# Designing a minibinder against a DUF1573 protein

The target was a DUF1573 domain-containing protein from Mucilaginibacter.

Target sequence: MKRNIFRFLTLIVVVLCGCSNKPEEPVINFKSSVIDLGRIDFNAKPVTATFGFTNGGQKELKLISVAADCTCTIPSYTAKPIAYHEQGVIKVVFDPKAANTIGAMERSVVVRTNTKPQLHTLIVKMVVCK

Starting binder: DRILRRIRRVERELERIRRRIQRFRRRSRAGDDDDDDDEEEIDQMEEELDDIFERMVELQQSSGVSQEMFARLFRLFRMLASPLEENRRRRRRN

Computed backbone of the complex, before any changes:
Amino acid sequence: MKRNIFRFLTLIVVVLCGCSNKPEEPVINFKSSVIDLGRIDFNAKPVTATFGFTNGGQKELKLISVAADCTCTIPSYTAKPIAYHEQGVIKVVFDPKAANTIGAMERSVVVRTNTKPQLHTLIVKMVVCK
Amino acid sequence: DRILRRIRRVERELERIRRRIQRFRRRSRAGDDDDDDDEEEIDQMEEELDDIFERMVELQQSSGVSQEMFARLFRLFRMLASPLEENRRRRRRN
């Protein structure tokens, strides 16, 4: 009924069609999904964390959209399609004045891509000091 | 208010997905799941979350959505997306 069946057999057929060295579909490979900005003076100018990634798949990698958990954290990303082995970035600008909070904290950014799964979570850590 | 109705709709969809994830996790713990059924259900829930994410991005760009309202919505979303990511990673290792 709901439990048929041979999705593994379907996956095997897909693998047999590929050379196994490189995936056909786009794959986003982050160098790191977590960046620690360390100590940030409350009065400091905004600080940028840069998340580098590569496309590990043969088809072009595309970033569709991005959102952050607060307005104190402004993400941007490479808008052009990224070819196999090419690099892209997601830049996350953290403004301690806009956060208006002292102490250790984390900010979450989610990016949507044309990969499977489509959504990827990035974390920026910091300690905002007086 | 059109913005409040859009936010409530997204909240209802997230709650629906939360209940579906809870049922999925109970079945997995009981050991009565099938790998094919599990993979298909995870795919369906991920597609729903992808669509909801786009609606959240549109809401964030809309005037009238407060930082507090959006942060709450984002937290709910993240609570649902994280377990799905972890479950798929675990299954890939098998």
């Amino acid at each position: 009924m709901k439990r048929n069946i041979f999705r593994f057999l379907t996956l095997i057929v897909v693998v047999l069609c590929g050379c196994s060295n490189k995936p056909e579909e786009p794959v986003i490979n982050f160098k790191s999904s977590v960046i620690d900005l360390g100590r940030i003076d409350f009065n400091a100018k905004p600080v940028t964390a840069t998340f580098g990634f590569t496309n590990g798949g043969q088809k072009e990698l595309k970033l569709i959209s991005v959102a952050a958990d607060c307005t104190c954290t402004i993400p941007s990303y490479t808008a052009k399609p990224i070819a196999y082995h090419e690099q892209g970035v997601i830049k996350v600008v953290f403004d301690p004045k806009a956060a208006n909070t002292i102490g250790a904290m984390e900010r979450s950014v989610v990016v949507r891509t044309n990969t499977k799964p489509q959504l990827h979570t990035l974390i920026v850590k910091m300690v905002v000091c007086k | 208010d059109r913005i409040l109705r859009r936010i409530r709709r997204v909240e209802r969809e997230l709650e629906r997905i939360r209940r579906r994830i809870q049922r999925f996790r109970r079945r997995s713990r009981a050991g009565d799941d099938d790998d094919d059924d599990d993979e298909e259900e995870i795919d369906q829930m991920e597609e729903e979350l992808d669509d909801i994410f786009e609606r959240m991005v549109e809401l964030q760009q809309s005037s009238g959505v407060s930082q507090e309202m959006f942060a709450r919505l984002f937290r709910l979303f993240r609570m649902l997306a994280s377990p799905l990511e972890e479950n798929r990673r675990r299954r890939r290792r098998n």

All structures and binding changes described here were predicted by computation, not observed in experiments.

## Helix 2 and its acidic side chains

The first mutant changed the binder's D to W at position 35 and D to Q at position 51. D35 had no stable contact, and D51 only grazed target R112. Predicted affinity was essentially unchanged, so the starting design remained the incumbent, the best so far. Neither new side chain engaged the target.

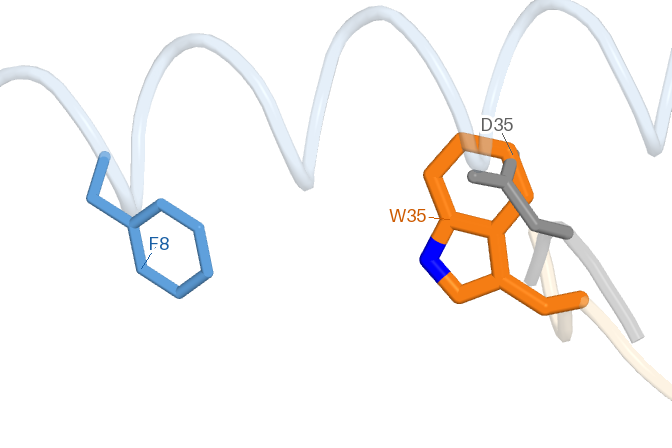
D to W at position 35 with target F8, showing the old side chain in gray, the new in orange and the target in blue. Dashes in these pictures mark polar contacts in a single prediction; the text counts only contacts that most of the models share.

Next came D to Y at position 37, E to I at 54, V to D at 57 and E to F at 85. D37 had no steady partner, and E85 brushed target residues 119 to 121. E54 formed a salt bridge with target R112 and a hydrogen bond to target S65, against which V57 packed. Predicted affinity fell sharply. No reliable pose emerged, leaving the cause uncertain.

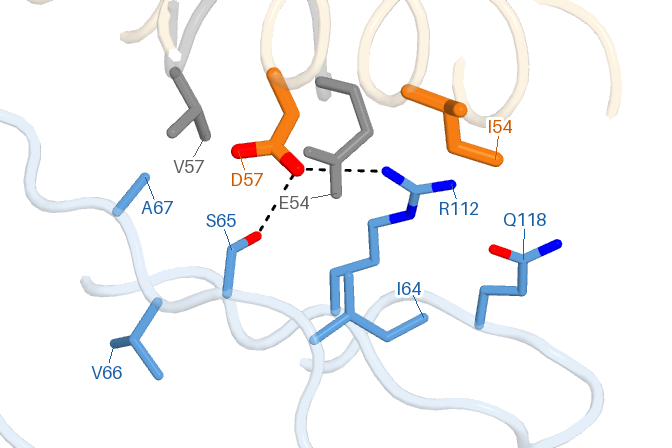
E to I at position 54 and V to D at 57, with target S65 and R112.

Another mutant paired F to Y at position 53 with Q to W at 67. F53 lay across the target's S65, V66, A67, V110, R112 and L119, while Q67 hydrogen-bonded to target T71. A large fall in predicted affinity followed, and the binder could not be placed with confidence. A hydroxyl may have suited that largely nonpolar patch poorly, although the bulky tryptophan could also have been responsible.

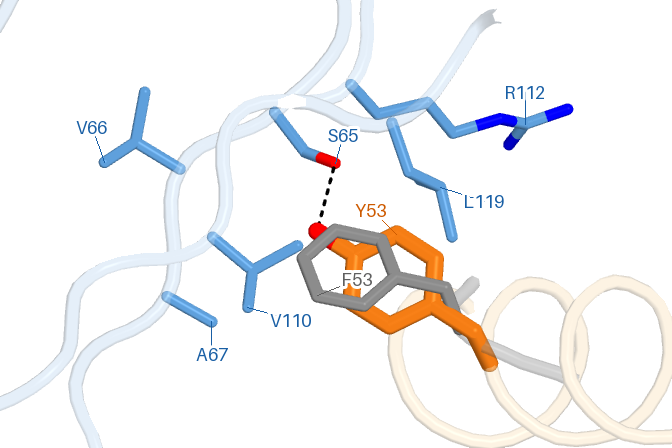
F to Y at position 53, with target A67, V110, R112 and L119.

E to Q at position 39 and D to N at 51 removed two charges, one without a steady partner and one at the edge of target R112. Predicted affinity held level. N51 still just reached R112, while the binder's R88 met target P117 and its D43 lost a salt bridge to target K116. Neither removed charge appeared important.

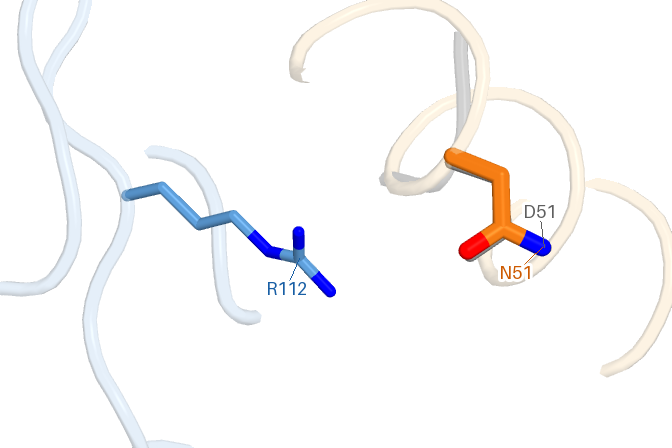
D to N at position 51, with target R112.

## The aromatic side chains and their surroundings

D to V at position 33 and D to E at 37, both free of stable contacts, accompanied A to Y at 71 and F to L at 74. In helix 3, A71 skimmed target D69, and F74 covered the target's A67, A68, D69, S108 and V110. Predicted affinity dropped steeply. Y71 reached target residues 69 to 71, hydrogen-bonding to the T71 backbone, but the binder shifted, L74 missed S108, and Q67 lost its hydrogen bond. The added contacts may have come at the expense of overall fit.

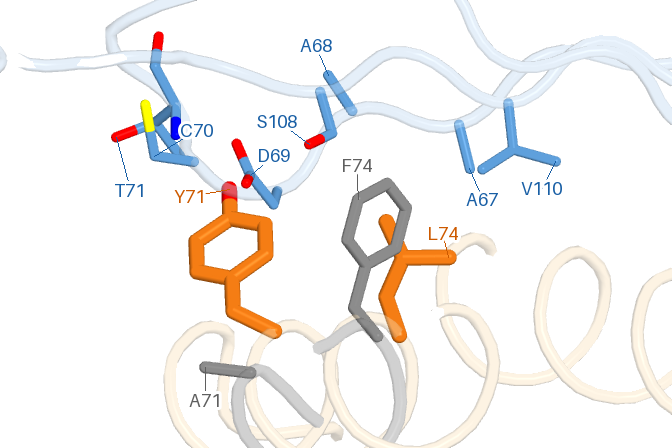
F to L at position 74 and A to Y at 71, with target residues 67 to 71, S108 and V110.

The next substitutions were D to M at position 33, D to F at 37, E to V at 40 and F to E at 53. Only F53 had steady contacts, on the target strands around V110. Here predicted affinity fell a long way, and no dependable pose was found. Forcing a carboxylate against nonpolar side chains, away from water, was the likeliest cause.

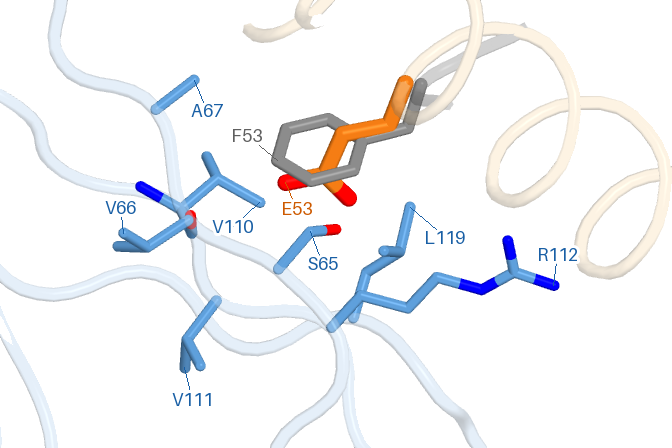
F to E at position 53, overlaid on the earlier design's pose, with target A67, V110, R112 and L119.

D to E at position 34 was combined with D to F at 43, Q to I at 67 and F to L at 74. D34 had no regular partner, D43 paired with target K116, Q67 bonded to target T71, and F74 spanned the patch from target A67 to V110. The result was a steep fall in predicted affinity. F43 made no lasting contact, I67 merely packed on T71, and L74 again missed S108. Both mutants carrying L74 shifted and brought the binder's F70 onto target A67, suggesting that leucine filled this site inadequately, though it was never tested alone.

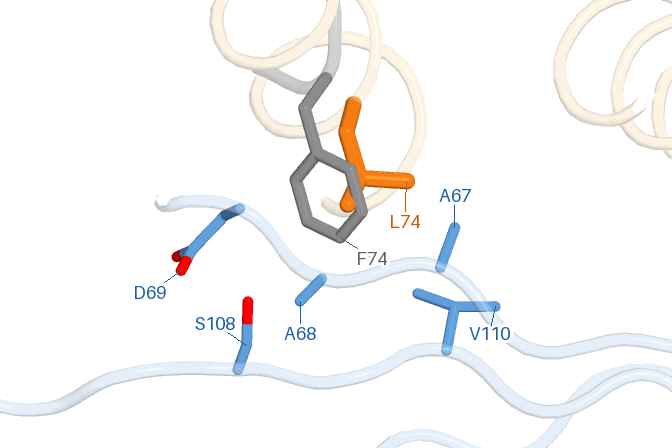
F to L at position 74, with target A67, A68, D69, S108 and V110.

## Contacts along the target loops

One mutant introduced D to V at position 50 and P to L at 83. D50 rested against target Q118, and P83 had no stable contact. Predicted affinity rose, and this became the incumbent. V50 packed on target R112 and L119 as well as Q118. The binder's E46 gained contacts with target P117 and the Q118 backbone, and its F77 reached target V110. Valine plausibly suited this partly nonpolar surface better than aspartate. L83 stayed clear of the target, but removing a proline may have steadied helix 3, so credit could not be assigned.

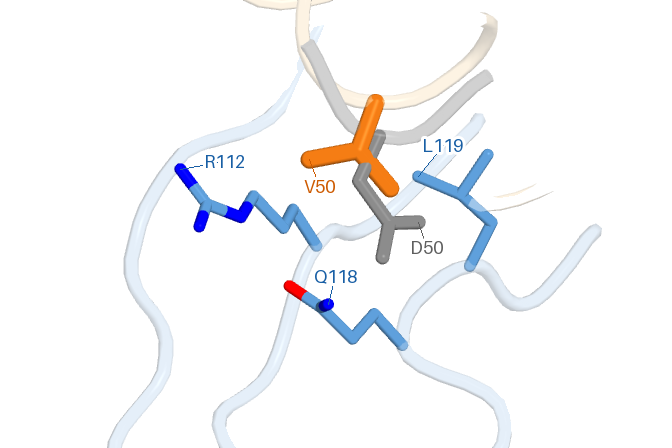
D to V at position 50, with target R112, Q118 and L119.

On that background came L to E at position 49 and A to L at 71. L49 lightly touched target L119, and A71 now packed on target C70. Predicted affinity fell. E49 pressed against L119 and L71 against target D69, while the binder's E46 lost its hold on target P117 and Q118. Each new contact matched an acid with a hydrophobic side chain, probably a poor exchange.

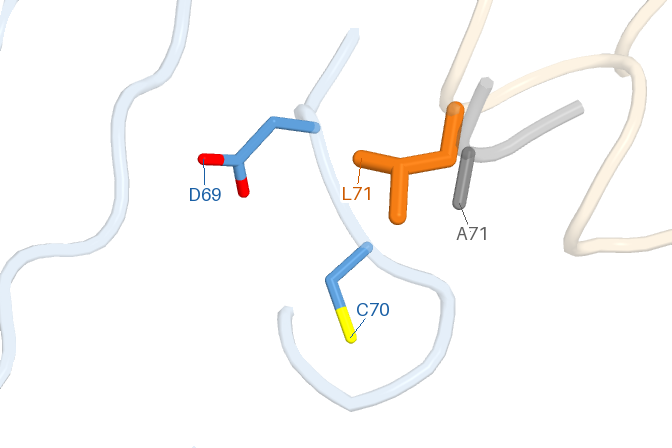
A to L at position 71, with target D69 and C70.

D to W at position 43 and A to G at 71 replaced the partners of target K116 and C70, respectively. There was no appreciable change in predicted affinity, and neither substitution was kept. W43 packed on K116, perhaps compensating for the lost salt bridge, while G71 only brushed target D69.

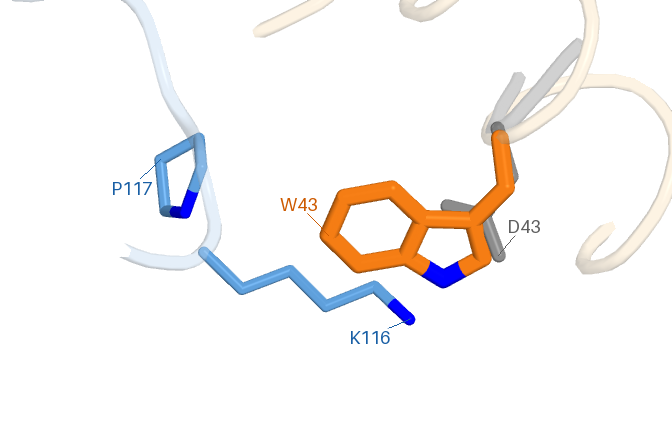
D to W at position 43, with target K116 and P117.

## The face of the target strands

Four substitutions came together: F to M at position 53, E to Y at 54, F to Y at 74 and F to L at 77. F53 and F74 covered the patches around target A67 and V110, E54 bound target S65 and R112, and F77 touched target V110 and L119. This time predicted affinity declined. M53 retained only S65 and V110, and L77 only V110. Y54 hydrogen-bonded to R112 and Y74 to the backbone of target A68, but these bonds apparently did not make up for the reduced packing.

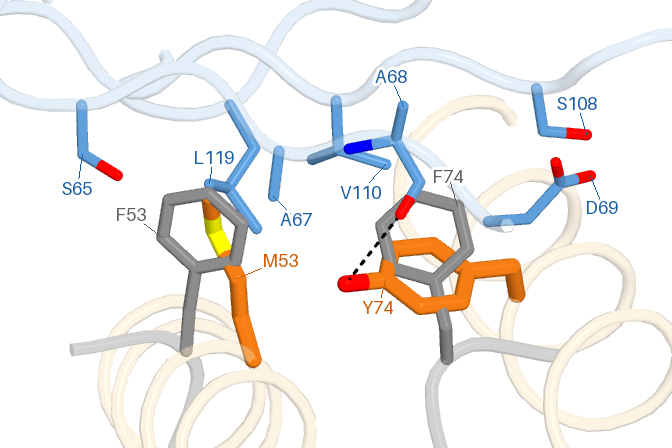
F to Y at position 74 and F to M at 53, with target S65, A68, V110 and L119.

Helix 3 then received A to G at position 71, A to N at 81, R to M at 88 and R to V at 91. A71 touched target C70, R88 lay near the similarly charged target K116, and A81 and R91 had no steady contacts. A rise in predicted affinity made this the new incumbent. N81 packed on target L119, M88 grazed target P117, G71 skimmed target D69, and V91 remained free. Extra packing or relief of repulsion may have helped, although the binder's R92 now approached K116. No single substitution could be credited.

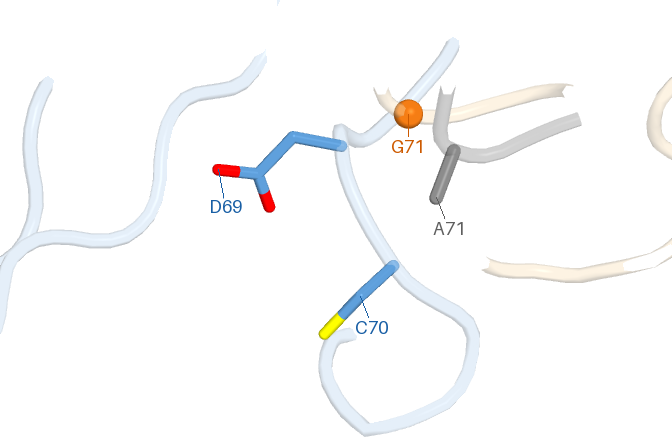
A to G at position 71, with target D69 and C70.

E to R at position 54 and R to A at 78 followed. E54 bound target S65 and R112, while R78 hydrogen-bonded to target S108 and packed on target V110. Predicted affinity stayed about the same, and the incumbent stood. R54 had no stable partner, and the binder's F53 and V57 left S65. However, the A78 backbone bonded to target T121, and the binder's R75 formed a salt bridge with target D69, possibly offsetting those losses.

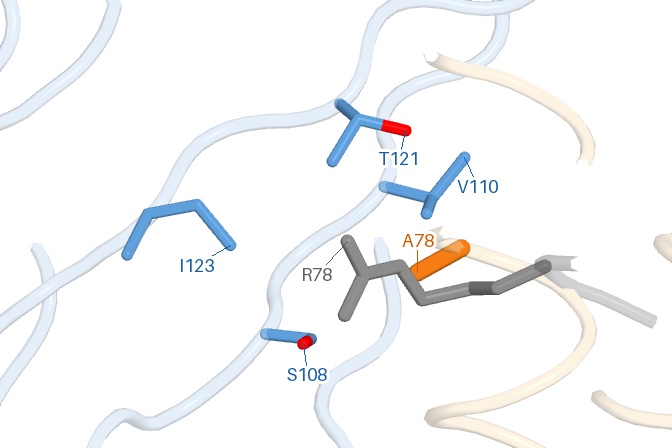
R to A at position 78, with target S108, V110 and T121.

F to T at position 74 was paired with R to E at 92, altering the ring over target A67 and V110 and the positive charge near target K116. Predicted affinity plunged. T74 touched only target D69, the binder's R78 left V110, and E92 found no partner. As with leucine, a smaller side chain probably left the patch poorly covered.

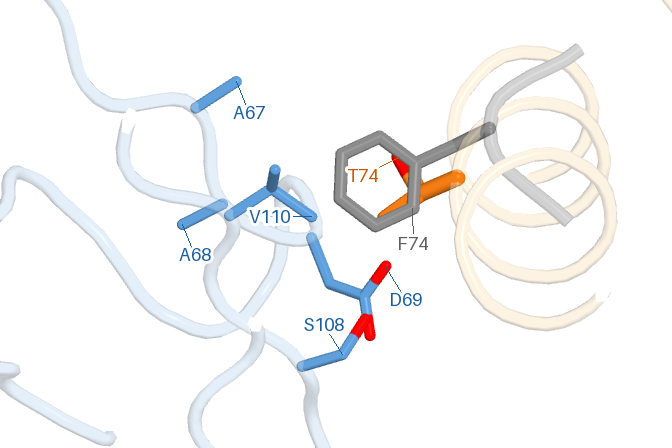
F to T at position 74, with target A67, A68, D69, S108 and V110.

## The polar rim

A further mutant carried E to R at position 46, E to I at 54, V to D at 57 and R to A at 78. The old residues contacted, respectively, the target's P117 and Q118, S65 and R112, S65, and S108 and V110. The fall in predicted affinity was large. R46 and I54 kept some packing but no polar bonds, D57 made no steady contact, and A78 barely reached the target. The binder's D43 and E47 also lost their bonds to target K116 and Q118. Since positions 54 and 78 had tolerated change before, suspicion fell on R46 near the positive K116, on D57, or on isoleucine specifically at 54.

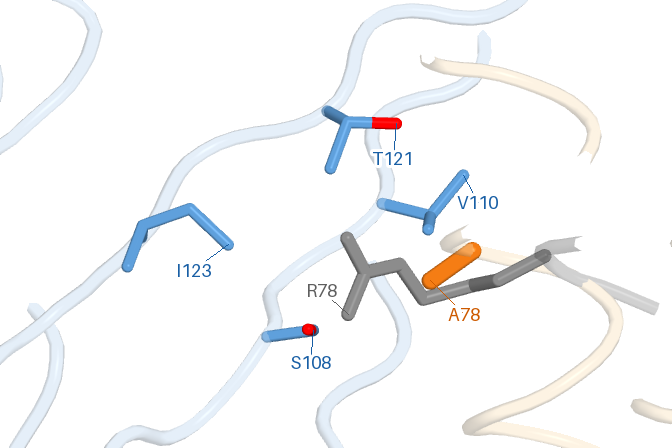
R to A at position 78, with target S108, V110 and T121.

E to S at position 47 came with F to A at 70. E47 hydrogen-bonded to target Q118, and F70 just touched target A68. Predicted affinity went down. Neither shorter side chain held a contact. The lost hydrogen bond may have mattered, as may any support F70 gave the binder's own fold.

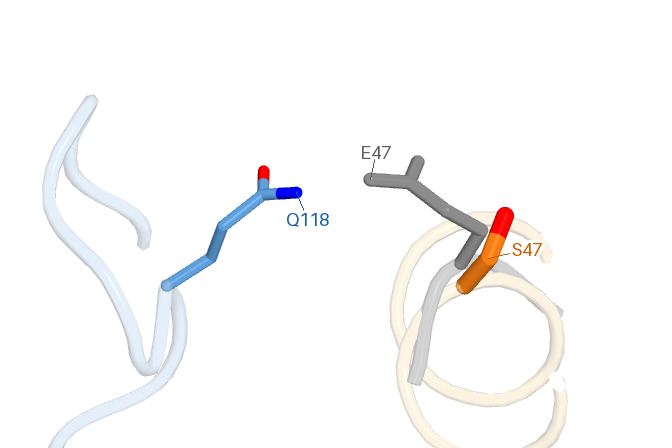
E to S at position 47, with target Q118.

## The whole interface

The best design, with higher predicted affinity than the start, carried D to V at position 50, A to G at 71, A to N at 81, P to L at 83, R to M at 88 and R to V at 91.

Final binder: DRILRRIRRVERELERIRRRIQRFRRRSRAGDDDDDDDEEEIDQMEEELVDIFERMVELQQSSGVSQEMFGRLFRLFRMLNSLLEENMRRVRRN

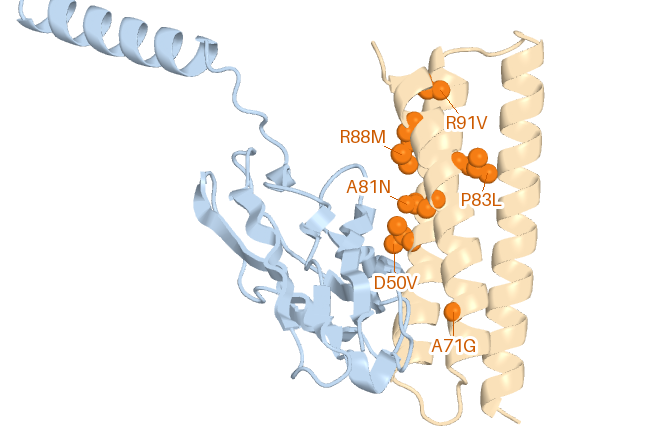
The final complex, with the target in pale blue, the binder in pale orange and the substituted side chains as orange spheres.

The predictions favored phenylalanines at binder positions 53 and 74, covering the target's strands around A67 and V110. Every mutant replacing either lost predicted affinity, though always alongside other substitutions. A small hydrophobic residue at 50 suited the surface formed by target R112, Q118 and L119, with the binder's F77 and N81 also packing on L119 and its V57 on target S65.

Around this core, the favored binder offered E46 and E47 to target Q118, and Q67 to target T71. Its D43, E54 and R78 made polar contacts too, but appeared more replaceable. The predictions argued against charge at 53, smaller side chains at 74 and, more tentatively, acids at 49 or 57, bulk at 71 and positive charge near target K116.